The bacterial antitoxin HigA, an addiction module antidote protein, presents a mixed surface at this site, with aliphatic and aromatic side chains lying among acidic, basic and uncharged polar ones. A binder has to cover the nonpolar patches without stripping water from polar groups that it cannot pair.

Target sequence: MERRPVHPGSVFLEDVMKPLNLSVTDAARMLGVSRKTLSEFVNEKASLSPEMALRISKATNTSAESWLNMQLKLTIWNARQHEPDNVIPFPLAV

Starting design, a 72-residue minibinder: DEEERRRIEEAERKYKEAKRLLSSYAKKLREFRRSSGGGSEESPRVEETLQQEARKALQYILQLLQEIQEEQ

Computed backbone of the complex, before any changes:
């Protein structure tokens, strides 16, 4: 699409950590990851891994797939900024 | 198109309200736990209710965020 999709790290910061008054240090401890790992995620420096999605899902009782779908949309959007122009379509059956 | 814009604006309003609601339940939980010392006989049902409401608010926030995104 035209707009950059939201990064799941910013959603986690703005819609989970801030409302729950959780610091990066406390949230990282509760997720079982290093402070650096969580900091890079919430500052949009690292993508959401399936492992992190499962940790967030367990900690929040939310769907891991919902979090990964956000990342999927962003990943596809990023790739489309450099869309390949050397691809020949496969012949498709009717 | 005008209707789609109005729907998105309504979803954004609900999203902000849901975030306020989650914050309110989270605050009540912190205050409840602080005042109870973690062991009041009344507290198991009250705390469980507050946790359930916070969880519902979070799930609603994620649903609304999905509706606000203009993809597909």
């Amino acid at each position: 699409m035209e707009r950059r999709p939201v990064h799941p790290g910013s959603v986690f910061l703005e819609d989970v950590m801030k409302p729950l008054n959780l610091s990066v240090t406390d949230a990282a401890r509760m997720l079982g990851v290093s402070r650096k790992t969580l900091s890079e995620f919430v500052n949009e420096k690292a993508s959401l891994s399936p492992e992190m999605a499962l940790r967030i899902s367990k900690a929040t009782n939310t769907s891991a797939e919902s979090w990964l779908n956000m990342q999927l949309k962003l990943t596809i959007w990023n790739a489309r900024q450099h869309e390949p122009d050397n691809v020949i379509p496969f012949p498709l059956a009717v | 198109d005008e209707e789609e814009r109005r729907r998105i604006e309504e979803a954004e309003r609900k999203y902000k309200e849901a975030k306020r609601l989650l914050s309110s339940y989270a605050k009540k939980l912190r205050e409840f736990r602080r005042s109870s010392g973690g062991g009041s006989e009344e507290s198991p049902r009250v705390e469980e209710t507050l946790q359930q409401e916070a969880r519902k608010a979070l799930q609603y926030i994620l649903q609304l965020l999905q509706e606000i995104q203009e993809e597909q």

The binder met the target with two helices, the first along target Asp15 and Pro19 to Asn21, the second across Val11, Asp15, Val16, Thr60 to Thr62 and Trp67. All structures and binding outcomes here were predicted by computer, not measured. Each mutant was compared with its parent, the best design up to that point, and its mutations were kept only if it did better.

## Mutant 1: R30Q

Binder Arg30, in the first helix, lay against target Asn21. With R30Q, predicted binding stayed about where it was. Gln30 only grazed Asn21, which suggested that the arginine's contact had been worth little.

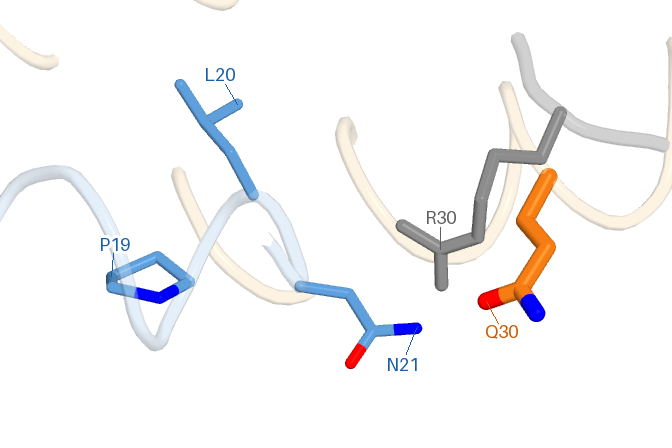
R30Q near target Pro19, Leu20 and Asn21, with the old side chain gray, the new one orange and target residues blue. Here and below, any dashes link polar atoms that lie close in one sampled model; only those that persist from model to model count as bonds in the text.

## Mutant 2: S23V, L58K, Q69L

Binder Ser23 brushed target Pro19, Leu58 packed against target Val16, Thr60 and Thr62, and Gln69 skimmed target Pro5, Val6, Met70 and Lys73. When the three mutations were introduced, predicted affinity fell. No reliable pose emerged. Placing a charge in the largely nonpolar niche of Leu58 was a plausible cause, though it was not tested alone.

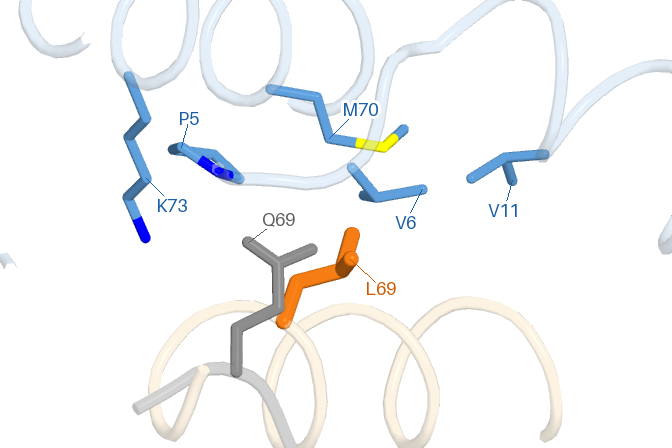
Q69L laid onto the parent's pose, near target Pro5, Val6, Met70 and Lys73.

## Mutant 3: R55K

Binder Arg55, in the second helix, made glancing contact with target Thr60. Carrying R55K, the binder was predicted to hold the target much as before. Lys55 found no lasting partner, so neither flexible cation seemed to contribute much.

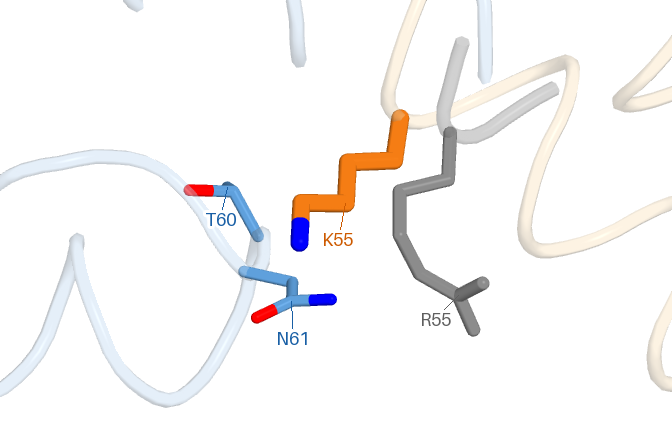
R55K beside target Thr60 and Asn61.

## Mutant 4: Q69R

Binder Gln69 lay loosely against target Pro5, Val6, Met70 and Lys73. For Q69R, modelled binding persisted essentially unchanged. Arg69 packed on Val6, and binder Glu70 formed a salt bridge with Lys73, but these additions brought no net benefit.

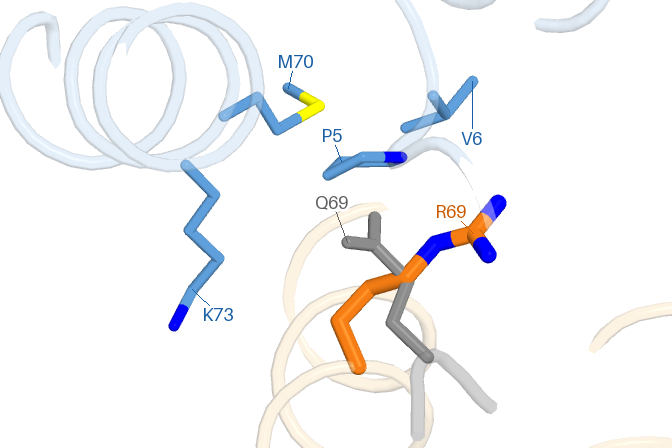
Q69R among target Pro5, Val6, Met70 and Lys73.

## Mutant 5: Y15W, L22Y, L58E

Binder Tyr15 packed against target Asp15 and hydrogen-bonded to it, Leu22 rested on target Pro19, and Leu58 covered target Val16, Thr60 and Thr62. With these mutations, predicted binding went down. The model could not place the binder with confidence. A charge at binder position 58 was again suspect, although either enlarged side chain could also have crowded the interface.

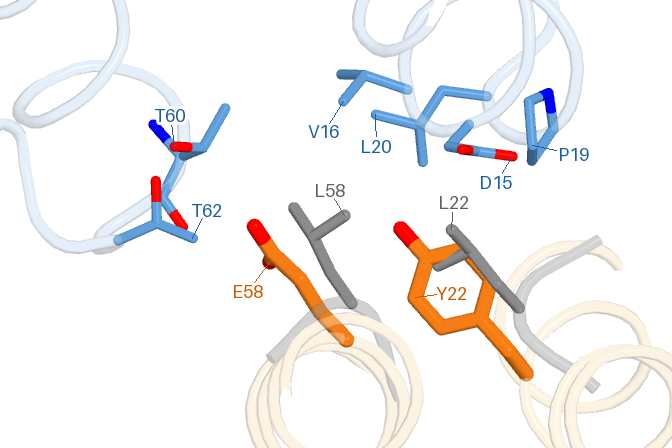
L22Y and L58E laid onto the parent's pose, near target Val16, Pro19, Leu20, Thr60 and Thr62.

## Mutant 6: R55F, L58V, Q69E

Binder Arg55 grazed target Thr60, Leu58 sat on target Val16, Thr60 and Thr62, and Gln69 lightly met the patch around target Val6. With all three replaced, predicted affinity rose, and this mutant became the parent.

Phe55 packed against Thr60 and Asn61, the smaller Val58 kept only Thr62, and Glu69 packed on Val6. In the first helix, binder Leu22 gained target Leu20 and binder Ser23 hydrogen-bonded to the backbone of target Pro19, while binder Arg30 drew away from target Asn21. The aromatic ring may have offered a firmer surface than arginine, and valine may have let the helices settle closer, but no single mutation could be credited.

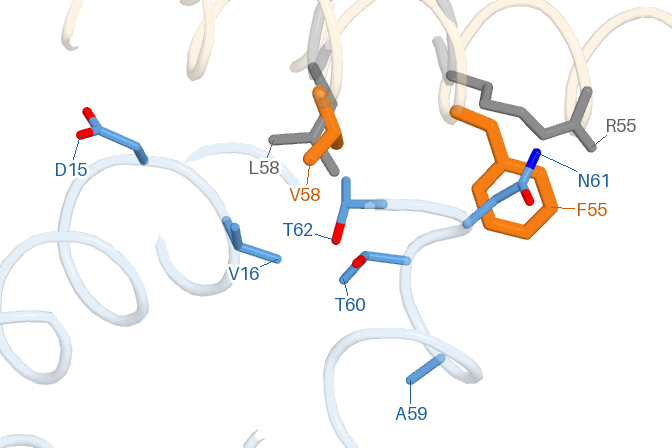
L58V and R55F beside target Val16, Thr60, Asn61 and Thr62.

## Mutant 7: A26N, E69L, E70W

Binder Ala26 packed on target Leu20, Glu69 packed on target Val6, and Glu70 just reached target Lys73. With these mutations, the binder was predicted to bind far more loosely. Its pose was uncertain. Asparagine may have been too large and polar to face Leu20, and removing both glutamates may have sacrificed attraction to Lys73.

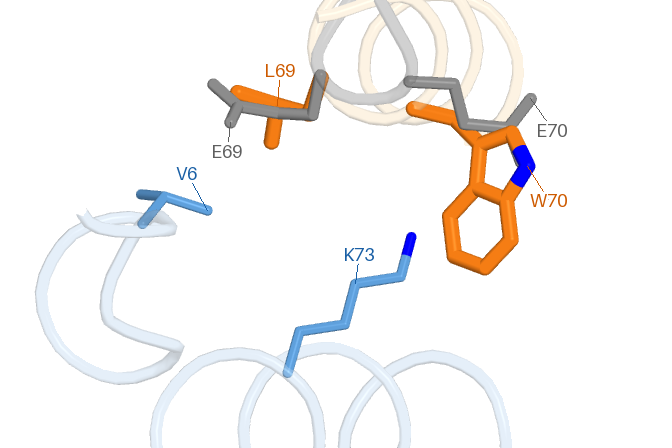
E69L and E70W laid onto the parent's pose, near target Val6 and Lys73.

## Mutant 8: E4R

Binder Glu4, near the start of the first helix, had no persistent contact with the target. For E4R, predicted binding improved, and the mutation was carried forward. Arg4 made no steady contact either, but binder Glu69 gained a salt bridge to target Lys73 and binder Gln72 packed on target Arg3. The charge reversal may have acted indirectly, since local contacts did not explain it.

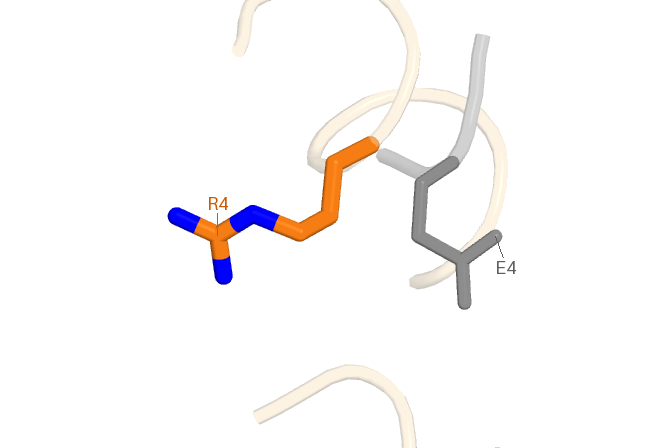
E4R, with no target residue close enough to be drawn.

## Mutant 9: S23R, L62E, L65I

Binder Ser23 sat at the edge of target Pro19, Leu62 packed against target Thr62 and Trp67, and Leu65 against target Val11. With this set, predicted binding dropped sharply.

Arg23 packed on Pro19, Ile65 kept Val11, and Glu62 hydrogen-bonded to target Ser66 and Trp67 while packing on Trp67 and Met70. Binder Glu69 traded its salt bridge to target Lys73 for contact with target Val6. The new hydrogen bonds probably failed to repay the cost of dehydrating a carboxylate, though the other mutations may have shared the blame.

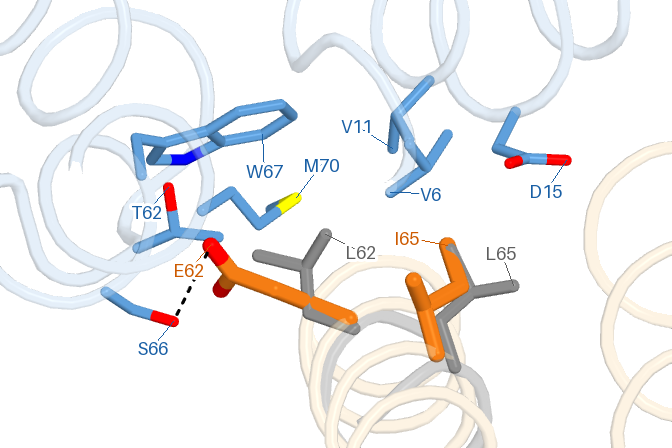
L62E and L65I near target Val11, Thr62, Ser66, Trp67 and Met70.

## Mutant 10: R30Y, F55L, Q59A

Binder Arg30 brushed target Leu20 and Asn21, Phe55 covered target Thr60 and Asn61, and Gln59 hydrogen-bonded to the Asn61 backbone. When these mutations went in, computed affinity fell. Tyr30 made no steady contact, Leu55 kept only Thr60, and Ala59 merely grazed target Thr62. The salt bridge from binder Glu69 to target Lys73 also disappeared. Losing both holds on Asn61 was a likely cause.

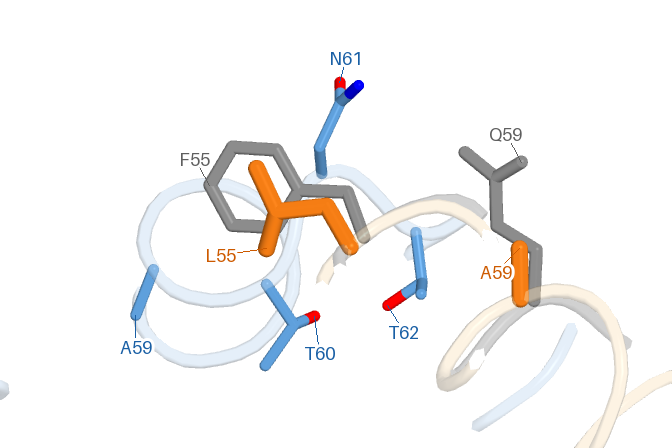
F55L and Q59A beside target Thr60, Asn61 and Thr62.

## Mutant 11: K19N, A26S, Q59D

Binder Lys19 packed on target Asp15 and formed a salt bridge with it, Ala26 met target Leu20, and Gln59 bonded to the backbone of target Asn61. So altered, the binder was expected to bind much more weakly. No dependable pose was found. Asparagine lacks lysine's charge and reach, serine is more polar than alanine, and aspartate cannot donate a hydrogen bond as glutamine can, so each could have contributed.

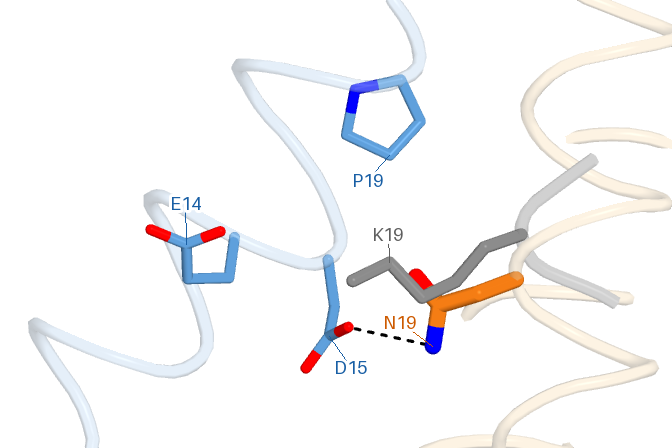
K19N near target Glu14, Asp15 and Pro19.

## Mutant 12: Q66L

Binder Gln66, in the second helix, had no steady partner on the target. For Q66L, predicted binding deteriorated greatly. Leu66 did pack on target Ser66 and Met70, and binder Val58 and Glu69 gained target Val16 and Arg3, respectively. However, binder Leu22 lost target Leu20, and Glu69 lost target Lys73. The added packing may have pulled the binder out of a better fit.

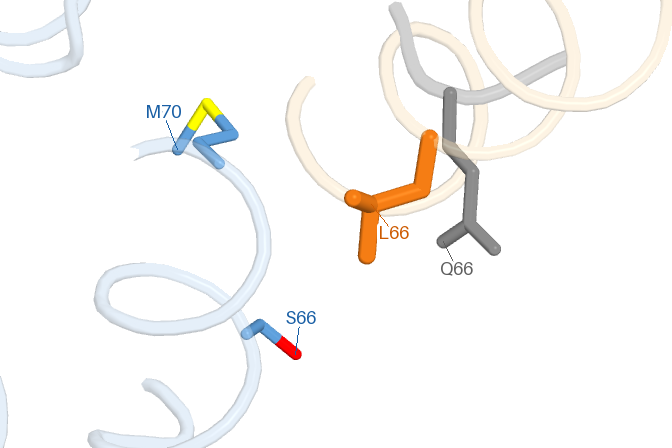
Q66L beside target Ser66 and Met70.

## Mutant 13: Q72E

Gln72, the binder's C-terminal residue, packed on target Arg3 and hydrogen-bonded to it. With Q72E, predicted binding went down. Glu72 formed a salt bridge with Arg3, but the packing was gone. An ion pair at a chain end may gain little, because water competes for both charges.

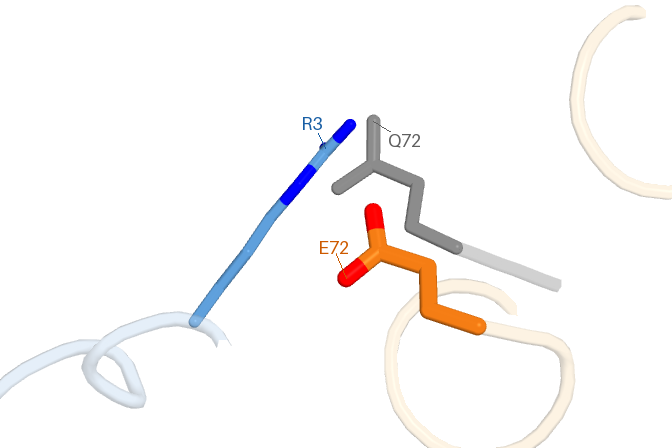
Q72E beside target Arg3.

## Mutant 14: L22F, V58N, L62I

Binder Leu22 packed on target Pro19 and Leu20, Val58 on target Thr62, and Leu62 on target Thr62 and Trp67. When all three were mutated, predicted affinity fell steeply. The binder had no well-defined pose. Asn58 put another polar group where only aliphatic residues had fared well, while Phe22 and the beta-branched Ile62 may have fitted poorly despite being nonpolar.

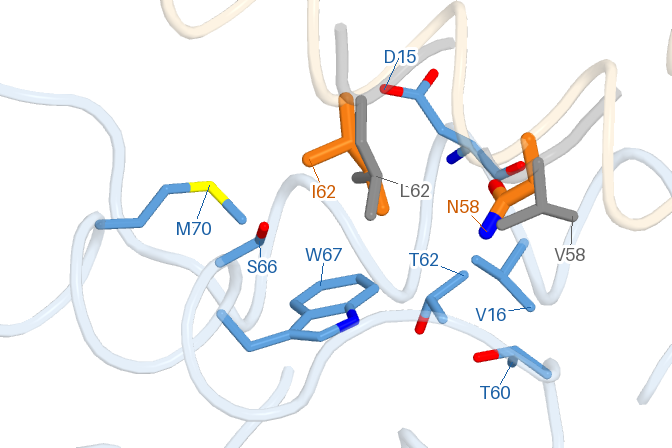
L62I and V58N near target Val16, Thr60, Thr62 and Trp67.

## Mutant 15: Y15R

Binder Tyr15 lay against target Asp15 and hydrogen-bonded to it. With Y15R, the binder was predicted to bind more tightly, and this mutant became the parent. Arg15 formed a salt bridge with Asp15, and binder Lys19 gained packing on target Pro19. Pairing the carboxylate with a full positive charge apparently outweighed the loss of contacts from binder Glu69 and Gln72 to target Lys73 and Arg3.

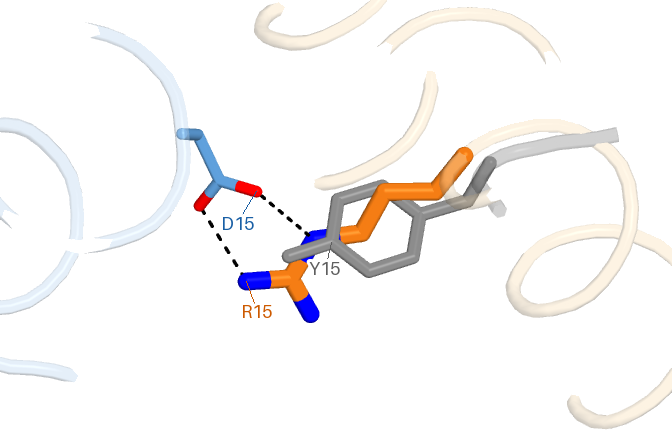
Y15R beside target Asp15.

## Mutant 16: I61R

Binder Ile61 packed on target Asp15 from the second helix. For I61R, modelled binding deteriorated severely. Arg61 made a salt bridge with Asp15, but the pose shifted. Binder Phe55 picked up target Leu20, while binder Lys19 lost both Asp15 and target Pro19. The new arginine probably competed for a carboxylate that was already well paired.

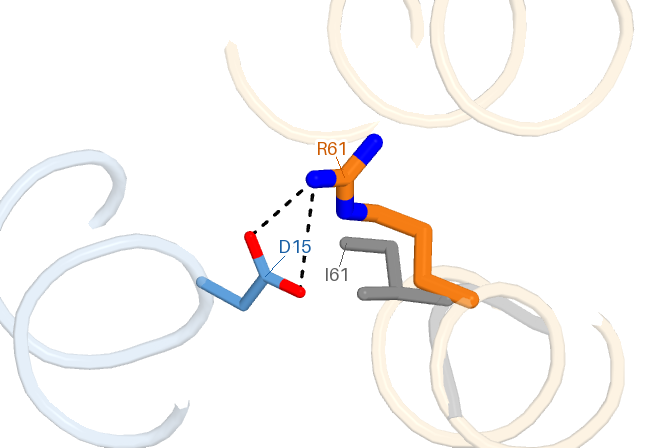
I61R beside target Asp15.

## What the target favored

The best design was mutant 15, which carried E4R, Y15R, R55F, L58V and Q69E. It had a confidently modelled interface and was predicted to bind far better than the starting design.

Final sequence: DEERRRRIEEAERKRKEAKRLLSSYAKKLREFRRSSGGGSEESPRVEETLQQEAFKAVQYILQLLQEIEEEQ

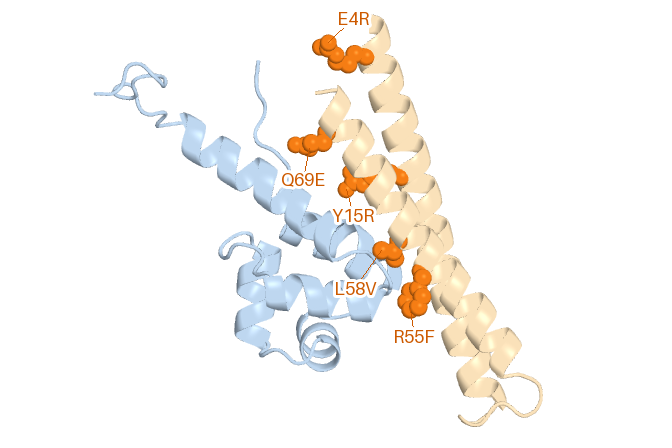
The final complex, with the target pale blue, the binder pale orange and side chains that differ from the start as orange spheres.

On the binder's first helix, the predictions favored long cations, Arg15 and Lys19, paired with target Asp15, with Lys19 also bonding to the backbone of target Glu14. Aliphatic Leu22 and small Ser23 and Ala26 fitted against target Pro19 and Leu20. Arg4 helped from outside the interface.

On the second helix, they favored aromatic Phe55 over target Thr60 and Asn61, and Gln59 as a hydrogen-bonding partner for the Asn61 backbone. Aliphatic side chains completed the interface: Val58 on target Thr62, Ile61 on target Asp15, Leu62 on target Thr62 and Trp67, and Leu65 on target Val11. Binder Glu69, at the rim, ended up against target Pro5.

Single mutations argued against arginine at binder position 61, leucine at 66 and glutamate at 72, although each made a new contact. Less certainly, combined mutations argued against aromatic residues at binder position 22, polar ones at 26 and 58, and a charge at 62. Overall, the predictions favored charges that met target Asp15 from the first helix while leaving the nonpolar packing undisturbed.